# Editing a nanobody against a DUF2218 domain-containing protein

The nanobody covers a mostly helical surface of its target, a DUF2218 domain-containing protein from Actinomycetes. Arginines dominate this surface, alongside a lysine, some glutamates and histidines, and a small hydrophobic patch. All structures and binding changes here come from a computational model assessing predicted interfaces, not from measurement.

Target sequence: MPQAHAEVRTERAQRYLKQLASHLGERCEITEETDSTRITLPQDRATGHCLLTPRAETLTLHAEADTADDLASVQDVIGRHLERFGERDGLTVAWSAEQPQQ

Starting nanobody: EVQLVESGGGLVQPGGSLRLSCAASGFNFEDTFMYWVRQAPGKGLEWVSEIQPDGDDTKYPQSVRGRFTISRDNAKNTLYLQMNSLRPEDTAVYYCAKLGPFDTSKHPSLEKLVRGQGTLVTVSS

Co-folded model of the target and the binder:
Amino acid sequence: MPQAHAEVRTERAQRYLKQLASHLGERCEITEETDSTRITLPQDRATGHCLLTPRAETLTLHAEADTADDLASVQDVIGRHLERFGERDGLTVAWSAEQPQQ
Amino acid sequence: EVQLVESGGGLVQPGGSLRLSCAASGFNFEDTFMYWVRQAPGKGLEWVSEIQPDGDDTKYPQSVRGRFTISRDNAKNTLYLQMNSLRPEDTAVYYCAKLGPFDTSKHPSLEKLVRGQGTLVTVSS
């Protein structure tokens, strides 16, 4: 499956995660997991999701989708919202392509 | 359902002040960027102000900076615009607005904002 990762440096990881999930939850499915939150895009937008894991000084993003175009949609929605919410802190999201290490 | 209901508009003289209010419901107001936009008679929409969810960061175009103050009360789900030193060119319908869930531009298209019915402010002698 197409996938991408980002490590976002912030001491406000939990706050940004809460803001993002609350905002996107108007249209996206929000699923709480053990130490992460999964945001799944609605099917009319893309077939994909992003798993967000807050830590003390980082927010880890793992996006997966059925196609490269759907992955780009997940990356755009999650990354641009997060950058918008963290604009004051200079927050940026730099995606790296996760390639299978097989 | 998202609802935004503006109030507080009216007729004022140049140099006067008004405070606009916007009652919000149907979404998580406390986690949402909020905006004021305006439309002067016969003109397009103009961005007036933006406030972060916690109220800590506000932004204004040059045309209103120093005269207008956006604020919010998250406990009451209410957005405010304090307008001071009003000028005739501030005459417009003022709208409370938010982004739709997928509209994230730093400079969002004003036409894509979810906005209320507006409140009219007339600044005239």

Numbering is sequential along each chain, rather than by an antibody scheme. Each trial edits the working design, the best so far, and is compared with it.

## Trial 1: Thr32Ser + Leu99Pro + Pro101Arg

Thr32 in CDR1 has no steady target contact. In CDR3, Leu99 grazes target His23, while Pro101 rests against target Glu26 and Arg27 and makes backbone hydrogen bonds to His23 and His81.

Predicted affinity improves, and all three edits are carried forward. Ser32 and Pro99 add no contacts, and Arg101 lies against target Arg27 despite their like charges. Binder Pro53 now meets target Phe85, and binder Asp103 gains a backbone hydrogen bond to target His81. The loops may settle better, but no single edit can be credited.

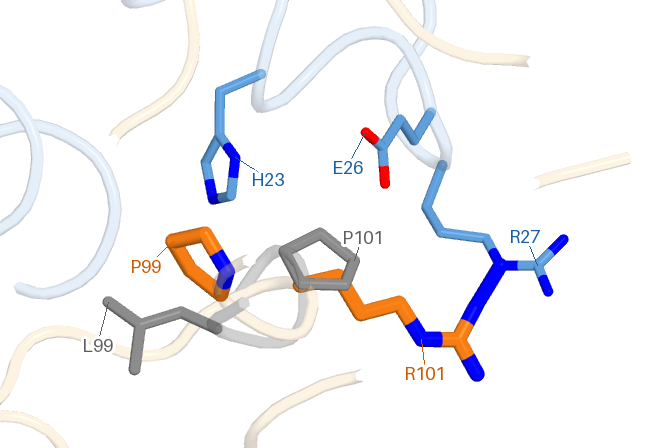
Pro101Arg and Leu99Pro, with old side chains gray, new ones orange, and target His23, Glu26 and Arg27 blue. Each close-up shows one of several predicted models, with close polar atoms joined by dashes; the text goes by what most predictions agree on, which may be fewer bonds.

## Trial 2: Gln52Asn

Gln52 in CDR2 brushes target Arg84, Phe85 and Arg88. Introducing Gln52Asn is predicted to raise binding, and the edit is kept. Asn52 has no steady contact, so the shorter amide may simply relieve crowding.

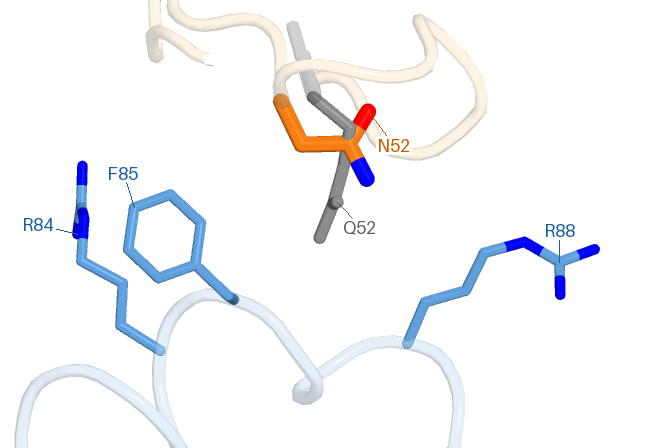
Gln52Asn beside target Arg84, Phe85 and Arg88.

## Trial 3: Phe33Arg + Arg101Pro + Lys112Leu

Phe33 sits against target Arg84 and Phe85, Arg101 skims target Glu26 and Arg27, and Lys112 has no steady partner. Together the edits make predicted binding far weaker, and no reliable complex emerges. An arginine facing target Arg84 could be repelled, though its effect is not isolated.

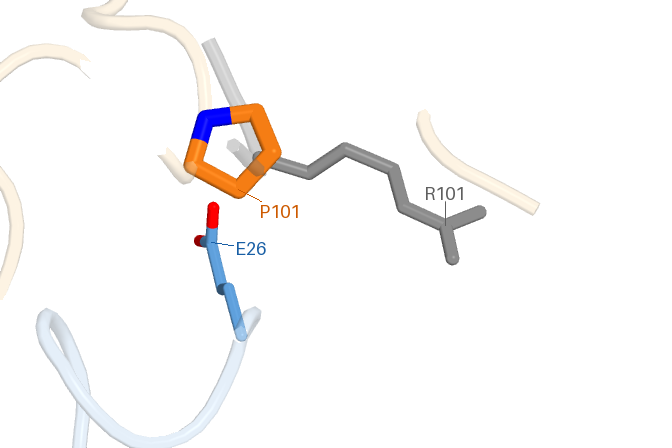
Arg101Pro overlaid on the earlier design's pose, near target Glu26.

## Trial 4: Pro99Val

Pro99 lightly contacts target His23. With valine in place, the modelled target is engaged worse than by the working design. Val99 makes fuller contact with that histidine, so contacts do not explain the loss. Proline's rigidity may help shape CDR3.

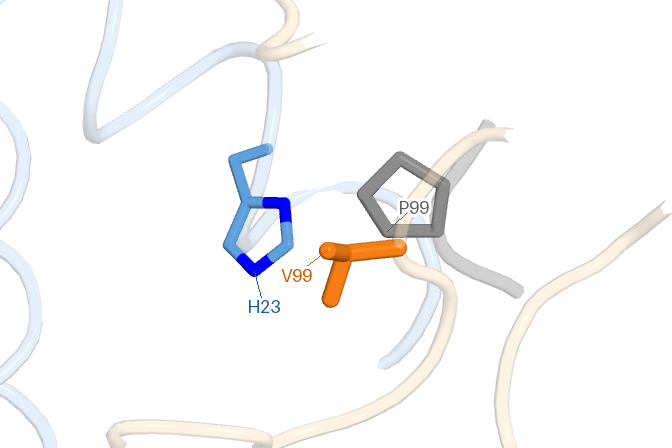
Pro99Val beside target His23.

## Trial 5: Asp31Thr

Asp31 in CDR1 forms salt bridges with target Arg15 and Lys18, touches Gln19 and hydrogen-bonds to Ser22. With threonine, predicted affinity worsens. Thr31 keeps the hydrogen bond and close packing but loses both salt bridges, suggesting that charge matters here.

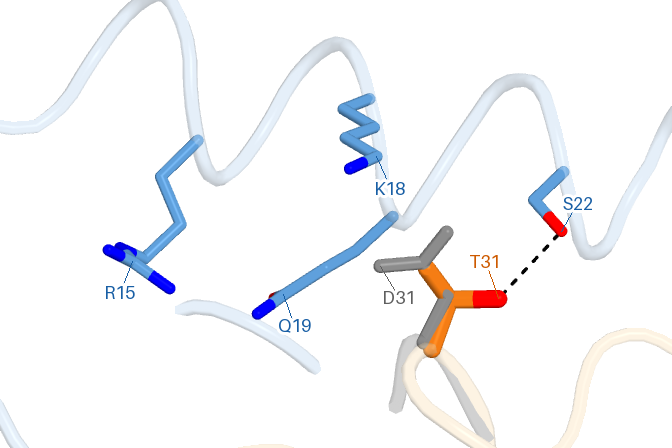
Asp31Thr among target Arg15, Lys18, Gln19 and Ser22.

## Trial 6: Asp54Gly

Asp54 in CDR2 pairs with target Arg12 and Arg15. Introducing Asp54Gly is expected to lower binding sharply. Gly54 makes no steady contact, and binder Glu30 and Asp31 also lose their links to target Arg15. The aspartate probably holds that arginine where CDR1 can reach it.

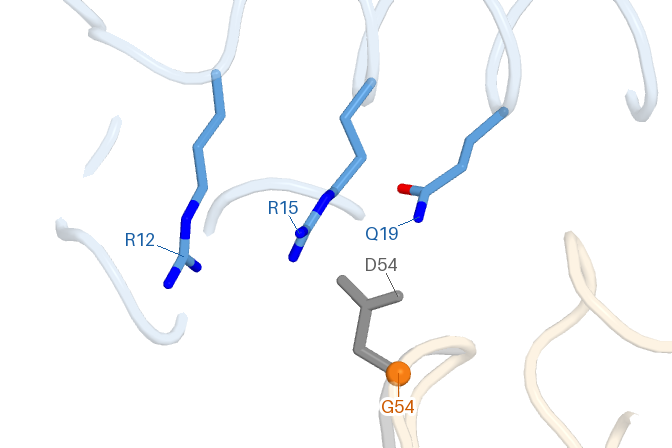
Asp54Gly near target Arg12, Arg15 and Gln19.

## Trial 7: Glu50Asp + Lys59Tyr + Thr104His

Glu50 forms a salt bridge with target Arg84, Lys59 forms one with target Glu87, and Thr104 leans on target His81. The combination makes computed binding far weaker, leaving the nanobody's placement uncertain. A shorter acid, a lost charge or a bulkier ring could each contribute.

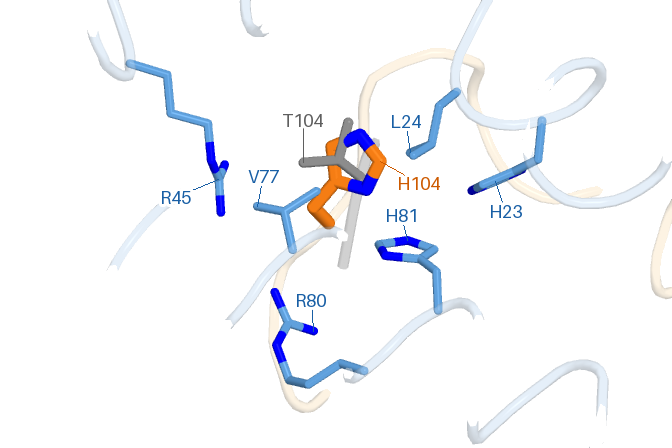
Thr104His overlaid on the earlier design's pose, near target residues including Arg80 and His81.

## Trial 8: His107Pro

His107 in CDR3 has no lasting target contact. With proline in place, the target is predicted to be engaged better, and the edit joins the working design. Pro107 has no steady contact either, but binder Thr104 gains a hydrogen bond to target Arg80, and binder Lys106 a salt bridge with target Glu87. Proline restricts the backbone and may position these neighbours.

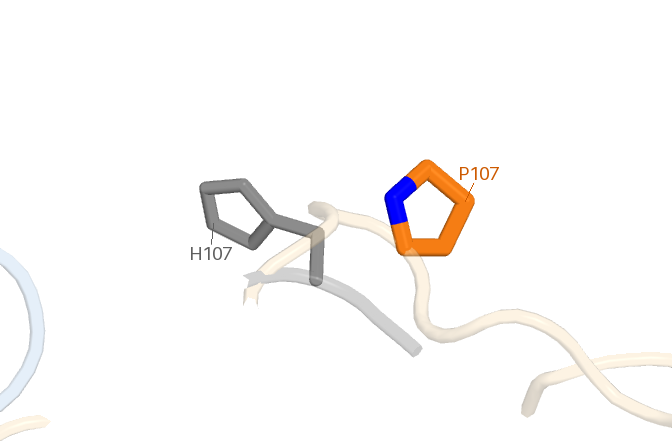
His107Pro, with the old binder laid onto the new pose and no target residue close enough to draw.

## Trial 9: Phe33Trp

The Phe33 ring lies against target Arg84 and Phe85. With tryptophan, predicted affinity worsens. Trp33 touches the same partners, so the contacts offer no explanation, though the larger ring may fit less comfortably.

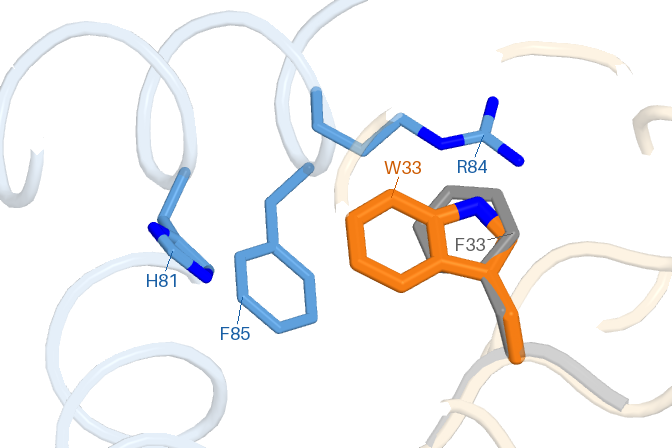
Phe33Trp beside target His81, Arg84 and Phe85.

## Trial 10: Asp31Glu + Arg101Val + Asp103Gly

Asp31 bridges target Arg15 and Lys18, Arg101 rests on target Arg27, and Asp103 grazes target His81. Introducing these edits is predicted to lower binding greatly, with no dependable arrangement of the complex. A longer acid might misalign the salt bridges, or glycine might loosen CDR3, but the effects cannot be separated.

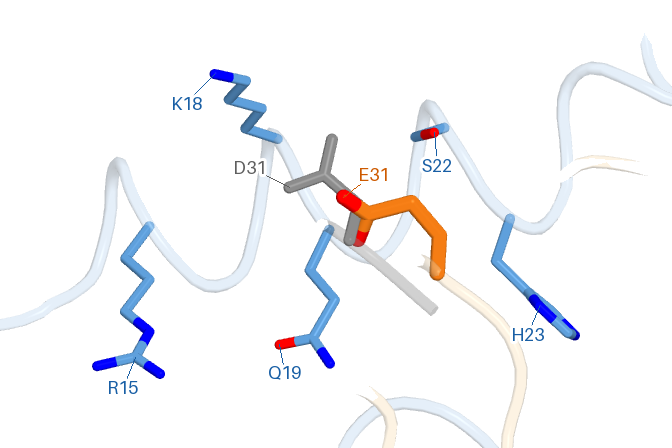
Asp31Glu among target Arg15, Lys18, Gln19, Ser22 and His23.

## Trial 11: Asp31Ala

Besides its salt bridges, Asp31 hydrogen-bonds to target Ser22. Asp31Ala makes predicted binding far weaker. Ala31 touches target Ser22 and His23 but forms none of those polar bonds. Threonine keeps the hydrogen bond and costs less, suggesting that both charge and hydrogen bonding contribute.

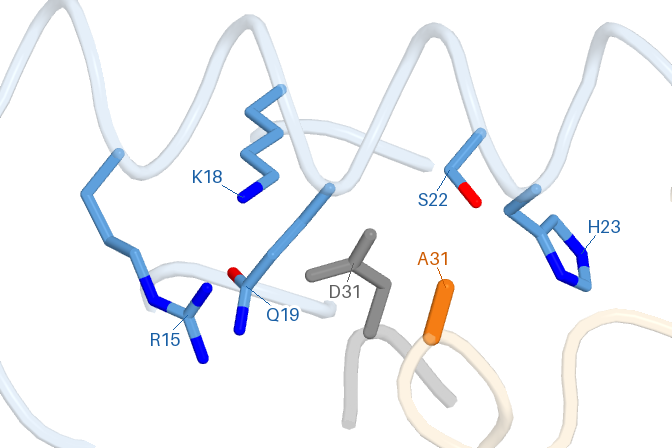
Asp31Ala among target Arg15, Lys18, Gln19, Ser22 and His23.

## Trial 12: Lys106Glu

Lys106 in CDR3 pairs with target Glu87 while lying near the target's positive Arg84. With glutamate in place, modelled engagement is worse than for the working design. Glu106 reverses the arrangement, pairing with the arginine and facing a like charge at the glutamate. Target Arg84 already has binder Glu50 as a partner, so another acid may add little.

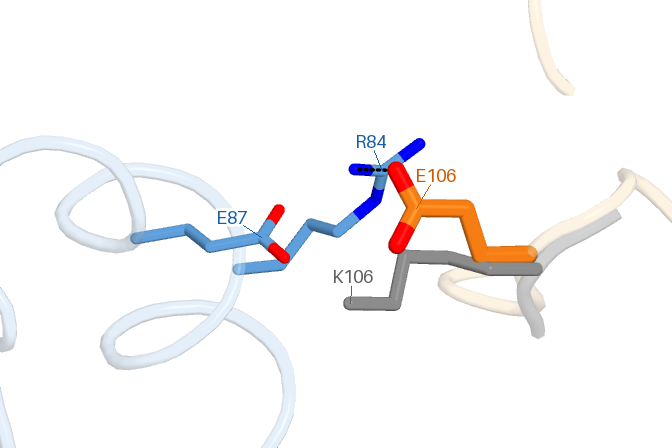
Lys106Glu beside target Arg84 and Glu87.

## Trial 13: Pro53Thr

Pro53 in CDR2 nestles against target Gln19 and Phe85. With threonine, predicted affinity worsens greatly. Thr53 hydrogen-bonds to target Arg15 and still touches Gln19, but leaves Phe85. The new bond apparently cannot replace proline's nonpolar contact and backbone constraint.

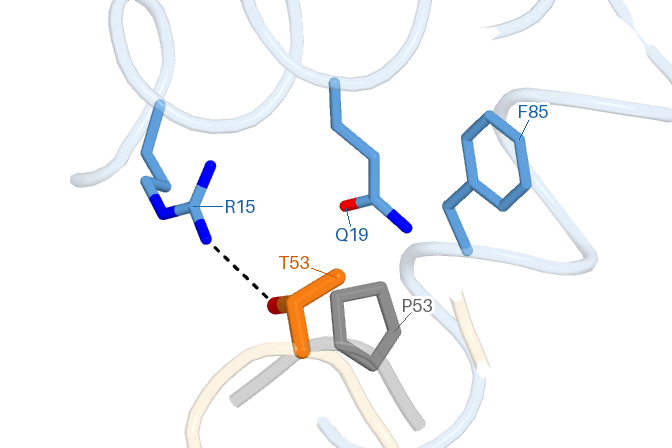
Pro53Thr near target Arg15, Gln19 and Phe85.

## Trial 14: Gly100Met

Gly100 in CDR3 only skims target His23. Introducing Gly100Met is expected to lower binding. Met100 makes the same marginal contact despite its size. The loop may prefer a backbone shape that glycine adopts more easily.

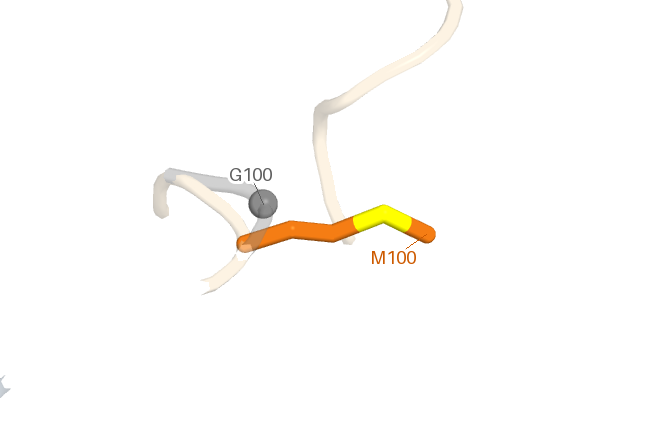
Gly100Met, with no target residue close enough to draw.

## Trial 15: Phe102Thr

Phe102 in CDR3 sits among target Leu24, Cys28, Pro42, Arg45, Val77 and His81, with a backbone hydrogen bond to Arg80. Phe102Thr makes computed binding far weaker. Thr102 manages only glancing contacts, probably because it is too small and polar to fill this largely hydrophobic pocket.

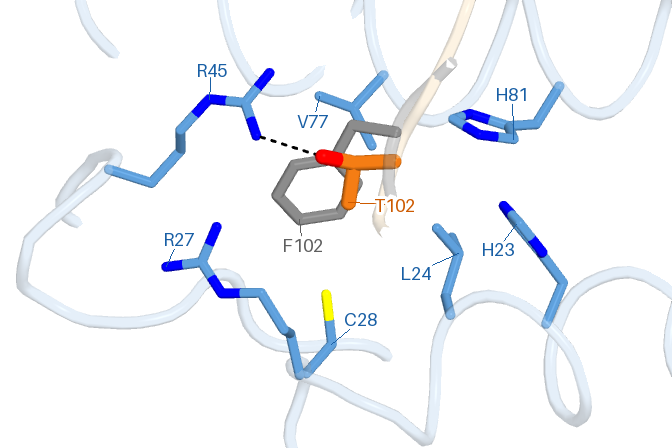
Phe102Thr among target residues including Leu24, Cys28, Arg45, Val77 and His81.

## Trial 16: Phe33Tyr + Asp57Ser + Gly100Arg

Phe33 contacts target Arg84 and Phe85, Asp57 lies near the like charge of target Glu87, and Gly100 brushes target His23. With these edits in place, predicted engagement is far worse, and the model cannot place the nanobody reliably. The added hydroxyl or arginine might crowd the interface, consistent with other enlargements at those positions, but neither is tested alone.

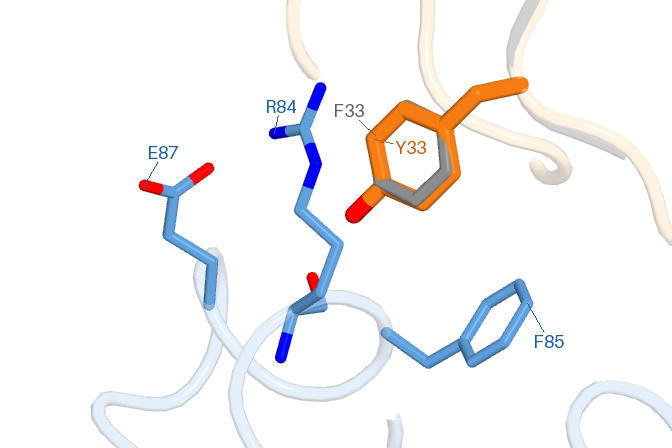
Phe33Tyr overlaid on the earlier design's pose, near target Arg84, Phe85 and Glu87.

## Trial 17: Asp56Glu

Asp56 in CDR2 forms a salt bridge with target Arg88. With glutamate, predicted affinity is roughly maintained, and the working design keeps aspartate. Glu56 pairs with target Arg12 instead, while touching Arg88 and making a backbone hydrogen bond to it. One salt bridge seems to compensate for the other.

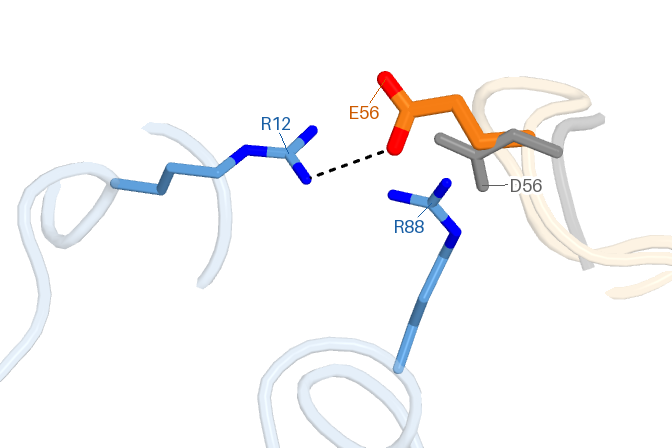
Asp56Glu near target Arg12 and Arg88.

## Trial 18: Pro99Leu + Gly100Ala + Lys106Asp

Pro99 and Gly100 graze target His23, and Lys106 pairs with target Glu87. Introducing all three edits is predicted to lower binding steeply. Leu99 presses against the histidine, Ala100 has no steady contact, and Asp106 merely brushes target Arg84. Binder Thr104 also loses its hydrogen bond to target Arg80. An altered loop and a lost salt bridge may both contribute.

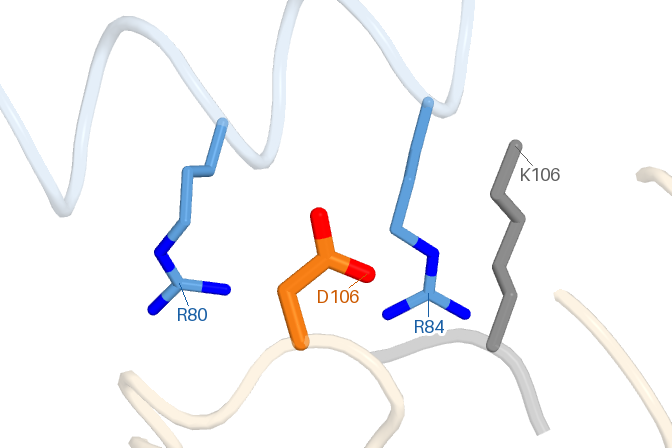
Lys106Asp near target Arg80 and Arg84, with the old binder laid onto the new pose.

## The resulting design

The best design overall carries Thr32Ser + Gln52Asn + Leu99Pro + Pro101Arg + His107Pro, from trials 1, 2 and 8. Its interface is confidently modelled, and its predicted binding is far better than that of the starting nanobody.

Final sequence: EVQLVESGGGLVQPGGSLRLSCAASGFNFEDSFMYWVRQAPGKGLEWVSEINPDGDDTKYPQSVRGRFTISRDNAKNTLYLQMNSLRPEDTAVYYCAKPGRFDTSKPPSLEKLVRGQGTLVTVSS

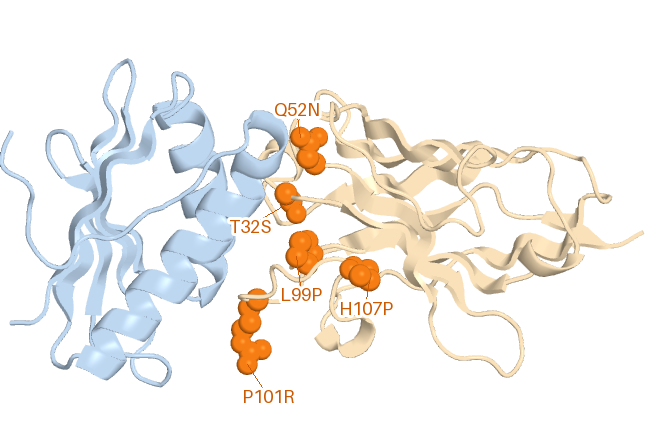
The whole final complex, with the target pale blue, the binder pale orange and side chains that differ from the start as orange spheres.

## What this target wants from a binder

The predictions favor aspartates at binder positions 31 and 54, facing target Arg12, Arg15 and Lys18, while either acid serves at position 56. Charge preferences are local, however: lysine is favored over glutamate at binder position 106, beside target Glu87. Binder Glu50 and Lys98 add salt bridges to target Arg84 and Glu26, though neither is tested alone.

For packing, the predictions favor binder Phe102 in the hydrophobic pocket, with Phe33 and Pro53 against target Phe85. They also favor binder Asn52, Pro99, Gly100 and Pro107, which make little contact and probably help through loop shape and fit.

The edits to avoid are those that neutralize binder Asp31 or Asp54, shrink Phe102, enlarge Phe33 or Gly100, or replace Pro53 or Pro99, even when the replacement offers a new contact.